# Editing a minibinder against a DUF4440 domain-containing protein

The target is a DUF4440 domain-containing protein, or one domain of it: MTTETADKPTAPRTTTAEPTAPETTTAEPTTATPTEQADLKAIEQVVATVERTQRAKDPEGFLALFHPDALWTTAHGKVLIGFDAIAEFTRAVLPAATWDGEVTYEVVHAQFLRPDVAAVKVRQVYHSPTGDSEGAPLYVMTKQDDGRWLLHACQNTEVRVD

Starting binder: SDDGDLEILEVFRNPGAGRMQVIVRYKGEIYAAKVDIDKEDDEEKLAEKVRKELERVLKDAPNVKKIEAWYEDGKLKVRAR

Computed backbone of the complex, before any changes:
Amino acid sequence: MTTETADKPTAPRTTTAEPTAPETTTAEPTTATPTEQADLKAIEQVVATVERTQRAKDPEGFLALFHPDALWTTAHGKVLIGFDAIAEFTRAVLPAATWDGEVTYEVVHAQFLRPDVAAVKVRQVYHSPTGDSEGAPLYVMTKQDDGRWLLHACQNTEVRVD
Amino acid sequence: SDDGDLEILEVFRNPGAGRMQVIVRYKGEIYAAKVDIDKEDDEEKLAEKVRKELERVLKDAPNVKKIEAWYEDGKLKVRAR
């Protein structure tokens, strides 16, 4: 009847636009930015150092991971405020502790509250031939100006089974 | 004395290995009480095991007092009097 096709300012792009999401995109690593991936790796390296220094009963190596203003509540509920308190506790307790098995620490989840602040859930396991015992620490970590991540708050929690 | 003479610094529990270790400070010095634990141990039995082991490891400490241990609201407590 009338007349001419109106010009479309948005010619349809027949994008062969595919579904943008692969079927297996539920994997967490594929959603992290490159900066977050690097920071996650650094966070995991700090937690690996926690494991190594705890297994070696190395107070100074463990203490080097802490922010000067750090907070720590132990599994027994002892509240430690600031580096000096944490250092006094660690130097007293870590060399005296003995274990029949091995302890491992695994990052279960890391959540960036800010680009330079992470809440990190850790699975702590004391392994033995006759069974395991488990902790579920929360670490709040902060990224320093030099790019290092430090433990700023640590809440140890014992996982009770039955 | 009050709780300042004897203080629990940390409790390490490994129920799978049947072990518990209580780290204490007594008059400035650090001691470890290591006890074997059974799955059937109630809190009273466990506290008595800790009390006995603390007496053993503290036997040569200066001015050793009577050691008490008990659970209060699920937490292990110790005292030297």
């Amino acid at each position: 009847m009338t007349t001419e096709t109106a010009d479309k300012p948005t010619a349809p792009r027949t994008t062969t636009a595919e579904p943008t999401a692969p079927e297996t995109t539920t994997a967490e690593p594929t959603t992290a930015t490159p900066t977050e991936q690097a920071d996650l790796k650094a966070i995991e390296q700090v937690v690996a150092t926690v494991e190594r220094t705890q297994r070696a009963k190395d107070p100074e190596g463990f203490l080097a991971l802490f922010h000067p203003d750090a907070l720590w509540t132990t599994a027994h509920g002892k509240v430690l405020i600031g580096f000096d308190a944490i250092a006094e506790f660690t130097r007293a307790v870590l060399p005296a502790a003995t274990w029949d098995g091995e302890v491992t620490y695994e990052v279960v989840h890391a959540q960036f509250l800010r680009p330079d602040v992470a809440a990190v859930k850790v699975r702590q396991v004391y392994h033995s031939p006759t069974g395991d015992s488990e902790g579920a620490p929360l670490y709040v970590m902060t990224k320093q100006d030099d790019g290092r991540w430090l433990l700023h708050a640590c809440q140890n929690t014992e996982v009770r089974v039955d | 004395s009050d709780d300042g003479d004897l203080e629990i610094l940390e409790v390490f529990r490994n129920p799978g290995a049947g072990r518990m270790q209580v780290i204490v400070r007594y008059k400035g010095e650090i001691y470890a009480a290591k006890v074997d634990i059974d799955k059937e141990d109630d809190e009273e039995k466990l506290a008595e095991k800790v009390r006995k082991e603390l007496e053993r490891v503290l036997k040569d400490a200066p001015n050793v007092k009577k050691i008490e241990a008990w659970y209060e609201d699920g937490k292990l407590k110790v005292r030297a009097r």

All structures here are computed, and all binding outcomes are predictions from them rather than measurements.

1. Q: The starting binder is the first baseline. Its loop residue Ala17 makes a backbone hydrogen bond to target Thr130, while Gln21, on strand 2, rests against target Ala97 and hydrogen-bonds to Thr98. Any predicted binding penalty from A17L with Q21S?
A: Yes, a large one, and the edits are dropped. The candidate cannot be placed reliably on the target. Serine may be too short to reach Thr98, or leucine may crowd the loop, but their effects cannot be separated.

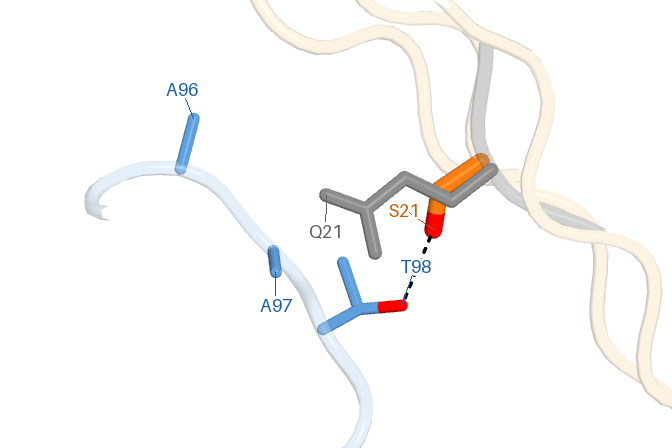
Q21S near target Ala96, Ala97 and Thr98, with the old side chain in grey, the new one in orange and target residues in blue. Only one of the repeated predictions is pictured each time, with dashes for its possible hydrogen bonds; the text counts only contacts that most of the models share.

2. Q: Binder Glu10, on strand 1, hydrogen-bonds to the backbone of target His76 and lies against Phe89 and Val93. How would predicted binding shift with E10H?
A: It would likely weaken, so the baseline stands. No dependable binding arrangement emerges. A histidine ring may be unable to reproduce glutamate's combination of a flexible stem for packing and a charged tip that accepts hydrogen bonds.

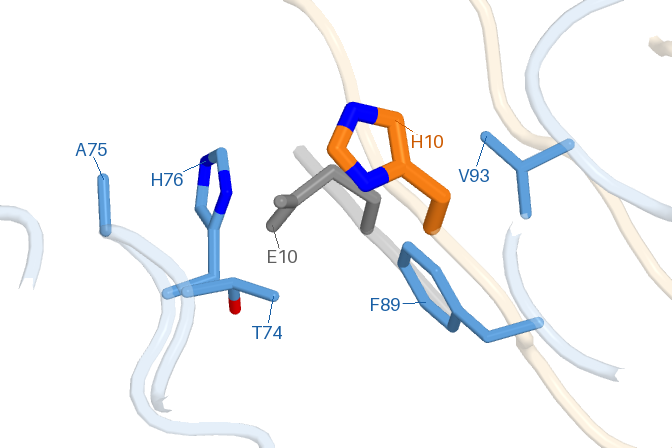
E10H near target His76, Phe89 and Val93.

3. Q: Binder Phe12, on strand 1, nestles among target Val93, Ala97 and Trp99. Does F12E favour modelled binding or disfavour it?
A: Disfavours it, and Phe12 stays. The candidate's position on the target is uncertain. Glutamate probably suits this nonpolar patch poorly, since it offers less packing surface and its charge is costly to take out of water.

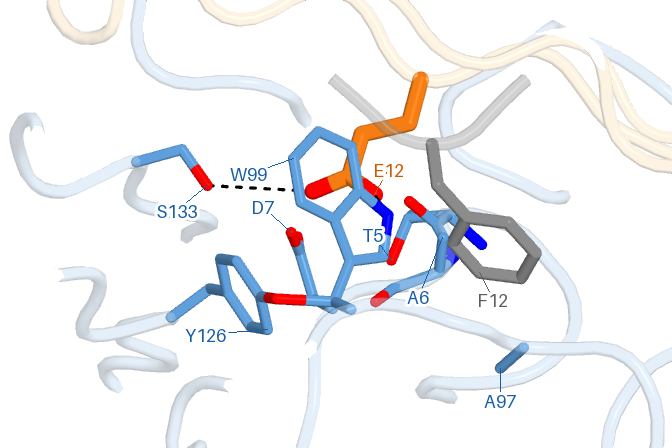
F12E with target Ala97, Trp99 and Tyr126.

4. Q: Binder Asn14, on strand 1, touches target Trp99. With N14M, is predicted binding increased, decreased or unchanged?
A: Increased, and this candidate becomes the baseline. Met14 lies against target Tyr126 and Ser133, and binder Gly16 gains a backbone hydrogen bond to Ser133. The longer, flexible, nonpolar side chain plausibly fits against the tyrosine and helps the adjoining binder loop settle.

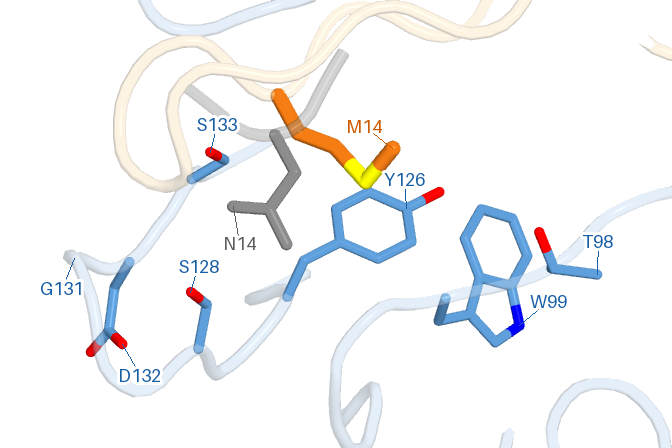
N14M among target Trp99, Tyr126 and Ser133.

5. Q: In this baseline, Glu7 on strand 1 has no lasting target contact, Arg19 on strand 2 forms a salt bridge with target Asp100, and Lys34 on strand 3 touches and hydrogen-bonds to target Thr98. Which tag fits the prediction for E7L, R19N and K34I together: better, worse or tie?
A: Worse, by a wide margin, so none is kept. No convincing complex is modelled. Asparagine cannot form a salt bridge and isoleucine's side chain cannot hydrogen-bond, so lost polar contacts may contribute, though no single edit can be blamed.

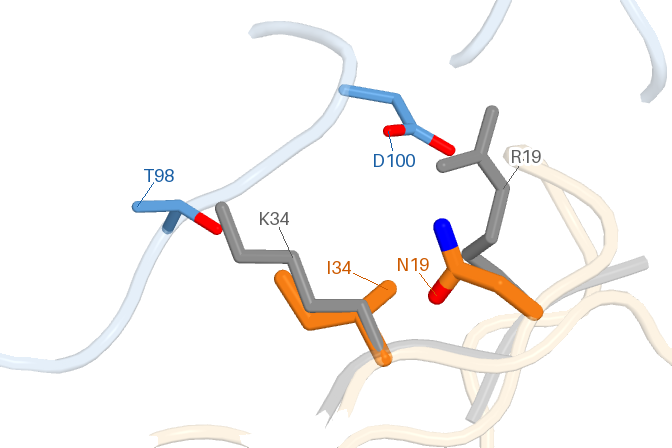
K34I and R19N overlaid on the baseline's pose, near target Thr98 and Asp100.

6. Q: Binder Lys75, on strand 5, makes no consistent contact with the target. Any predicted binding penalty from K75F?
A: Yes, a heavy one, and the baseline holds. Phe75 has no steady partner either, yet the binder loses the backbone hydrogen bonds from Gly16 to target Ser133 and from Ala17 to target Thr130. The effect appears indirect, and contacts at position 75 do not explain it.

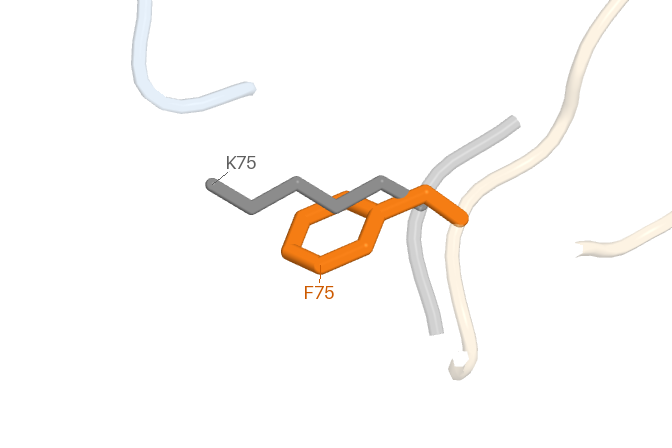
K75F, with no target residue near enough to be drawn.

7. Q: Binder Glu10 now hydrogen-bonds to target Thr74 and fits against Thr74, Phe89 and Val93. How would modelled binding shift with E10W?
A: It would likely weaken sharply, so Glu10 remains. Trp10 touches target Val93 and Ala97 but makes no bond to Thr74. Binder Met14, Pro15 and Gln21 pick up contacts, while Arg13 loses its salt bridge to target Glu158 and Gly16 its bond to target Ser133. The bulky ring seems to displace the interface, and the added contacts do not compensate.

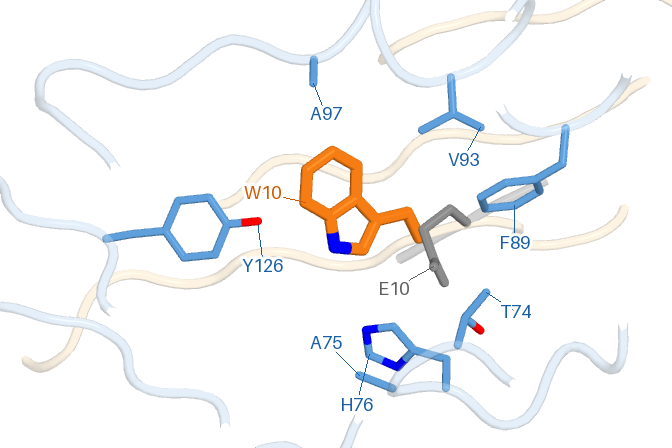
E10W with target Thr74, Phe89, Val93 and Ala97.

8. Q: On binder strand 1, Ile8 only grazes target Lys78, while Met14 meets target Tyr126 and Ser133. Does I8M with M14I favour predicted binding or disfavour it?
A: Strongly disfavours it, and both are discarded. The candidate has no trustworthy placement. Isoleucine is shorter than methionine and branches near the backbone, so it may miss Tyr126, although I8M could also be responsible.

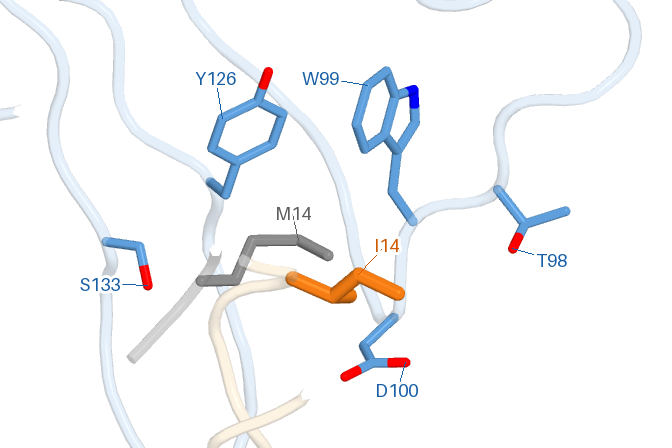
M14I overlaid on the baseline's pose, near target Trp99, Tyr126 and Ser133.

9. Q: Binder Gln21 hydrogen-bonds to the backbone of target Thr98. On binder strand 3, Ala32 brushes target Ala96 and Asp36 has no regular target partner. With Q21E, A32S and D36T, is computed binding increased, decreased or unchanged?
A: Increased, and all three join the baseline. Glu21 keeps the backbone bond, adds one to the Thr98 side chain and presses against target Ala97 and Thr98. Ser32 makes only glancing contact and Thr36 nothing steady, while the bond to target Thr130 passes from binder Ala17 to Gly16. Glutamate may be a good acceptor for the Thr98 hydroxyl, but the gain belongs to the edits as a group.

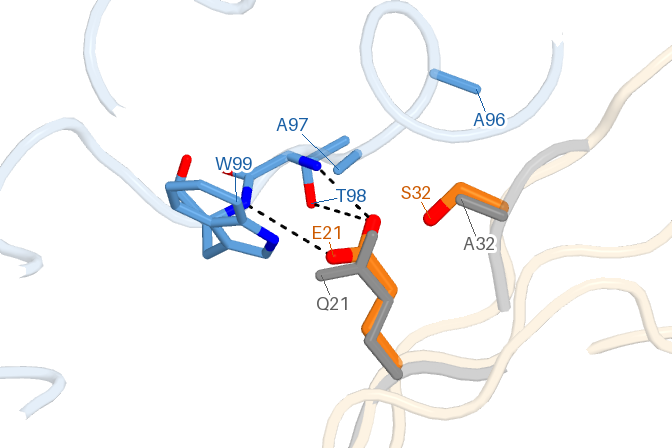
Q21E and A32S beside target Ala96, Ala97, Thr98 and Trp99.

10. Q: Binder Glu10 still engages target Thr74, Phe89 and Val93. The backbone of binder Gly16 hydrogen-bonds to target Thr130, Gly131 and Ser133, and binder Ile30, on strand 3, rests on target Ala92. Is the prediction for E10Y, G16V and I30H better, worse or a tie?
A: Far worse, leaving the baseline as it is. The model finds no reliable fit. Trouble with a ring at position 10 would agree with E10H and E10W, but valine in the loop or polar histidine beside Ala92 could contribute too.

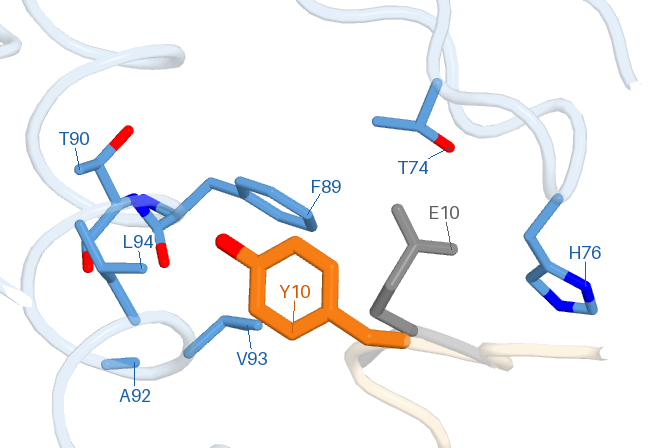
E10Y overlaid on the baseline's pose, near target Thr74, Phe89 and Val93.

11. Q: Binder Gly16 ties its loop to target Thr130, Gly131 and Ser133. Any predicted binding penalty from G16M?
A: Yes, a penalty, so glycine is retained. Met16 keeps the bonds to Thr130 and Ser133 and leans on target Gly131 and Asp132, but the backbone bond to Gly131 disappears, as does binder Glu10's packing against target Thr74. Glycine's small size and backbone freedom probably let the loop approach more comfortably.

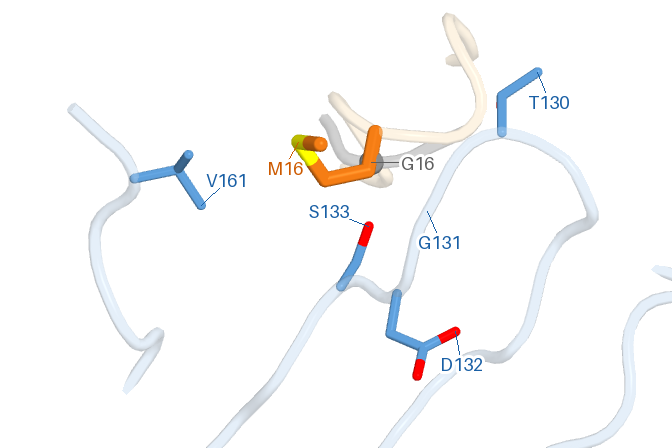
G16M beside target Thr130, Gly131, Asp132 and Ser133.

12. Q: Binder Pro15, in the loop, lightly touches target Ser133 and Glu158, and binder Ile23, on strand 2, sits against target Val93 and Ala96. How would predicted binding shift with P15H and I23L?
A: It would likely weaken greatly, and neither edit is kept. His15 hydrogen-bonds to Ser133 through its backbone and also bonds to and packs against Glu158. Leu23 trades Val93 for target Ala97, and binder Glu10 stops packing against target Thr74. Losing proline's rigidity or isoleucine's fit on the helix may outweigh the new bonds.

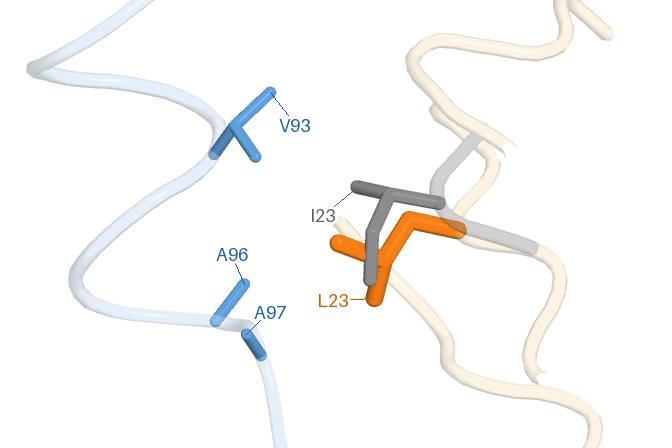
I23L next to target Val93, Ala96 and Ala97.

13. Q: Binder Ile30 contacts Ala92 in a target helix. Does I30M favour computed binding or disfavour it?
A: Disfavours it, so the baseline is unchanged. Met30 still meets Ala92, and the contacts offer no explanation. One possibility is that a longer, more mobile side chain costs more to hold still without gaining any packing.

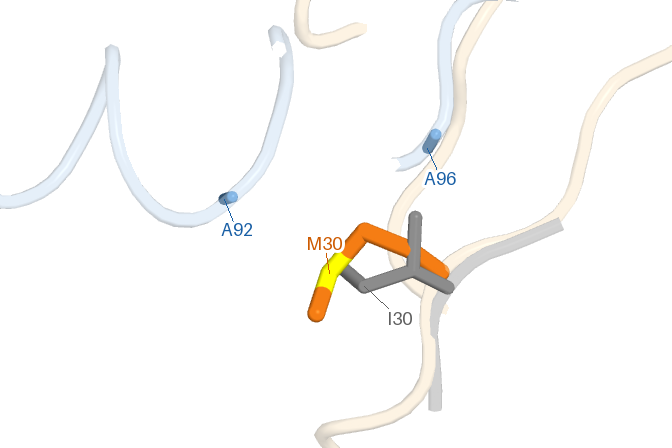
I30M near target Ala92 and Ala96.

14. Q: Binder Arg13, on strand 1, packs and forms a salt bridge with target Glu158 but lies near the like charge of target Arg160. Binder Lys75 now touches target His76. With R13Y and K75F, is predicted binding increased, decreased or unchanged?
A: About unchanged, and the edits are not adopted. Tyr13 rests against Glu158 and Phe75 against His76, while binder Glu10 loses its hold on target Thr74. Relief from charge repulsion might offset the lost salt bridge. K75F alone fares badly on an earlier baseline, so the tie does not show that either edit is neutral.

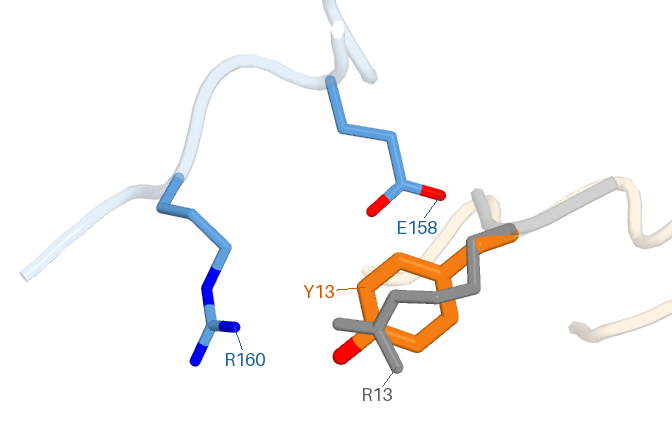
R13Y beside target Glu158 and Arg160.

15. Q: Binder Arg19 no longer has a stable target contact, and binder Ile30 still rests on target Ala92. Which tag fits the prediction for R19F with I30V: better, worse or tie?
A: Better, and both enter the baseline. Phe19 packs against target Trp99 and Tyr126, while Val30 only skims target Ala92 and Ala96. Binder Ala17 gains contact with Tyr126 and regains its bond to target Thr130. Meanwhile, binder Met14 loses a contact with Trp99, and Gly16 its bonds to Thr130 and target Gly131. Aromatic packing is a plausible source of the gain, but neither edit is tested alone.

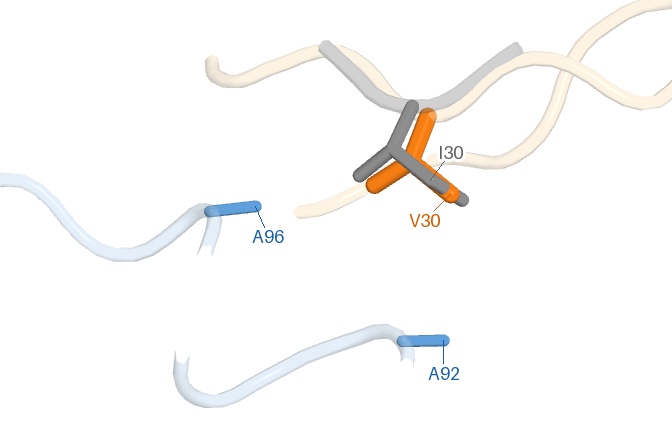
I30V near target Ala92 and Ala96.

The best design carries N14M, R19F, Q21E, I30V, A32S and D36T. Its interface is modelled with confidence, and it is predicted to bind far better than the starting binder.

Final binder: SDDGDLEILEVFRMPGAGFMEVIVRYKGEVYSAKVTIDKEDDEEKLAEKVRKELERVLKDAPNVKKIEAWYEDGKLKVRAR

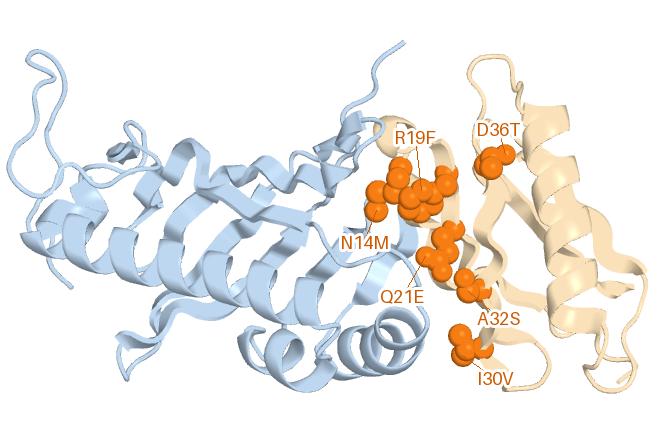
The final complex, with the target in pale blue, the binder in pale orange and side chains that differ from the start as orange spheres.

The predictions favour a binder whose first two strands cover the target's nonpolar surfaces. Binder Leu9, Phe12 and Ile23 gather around target Val93, while flexible Met14 and aromatic Phe19 meet target Tyr126, and both phenylalanines touch target Trp99. Polar contacts frame this packing: binder Glu10 and Glu21 hydrogen-bond to target Thr74 and Thr98 respectively, and binder Glu7 pairs with target Lys78. Binder Arg13 pairs with target Glu158, though that bridge may be replaceable.

They also favour a small loop residue at Gly16, and possibly Ala17, whose backbones bond to target Ser133 and Thr130, and a compact, branched side chain at binder position 30. They argue against rings at position 10, a negative charge at 12, methionine at 16 or 30, and K75F on its own.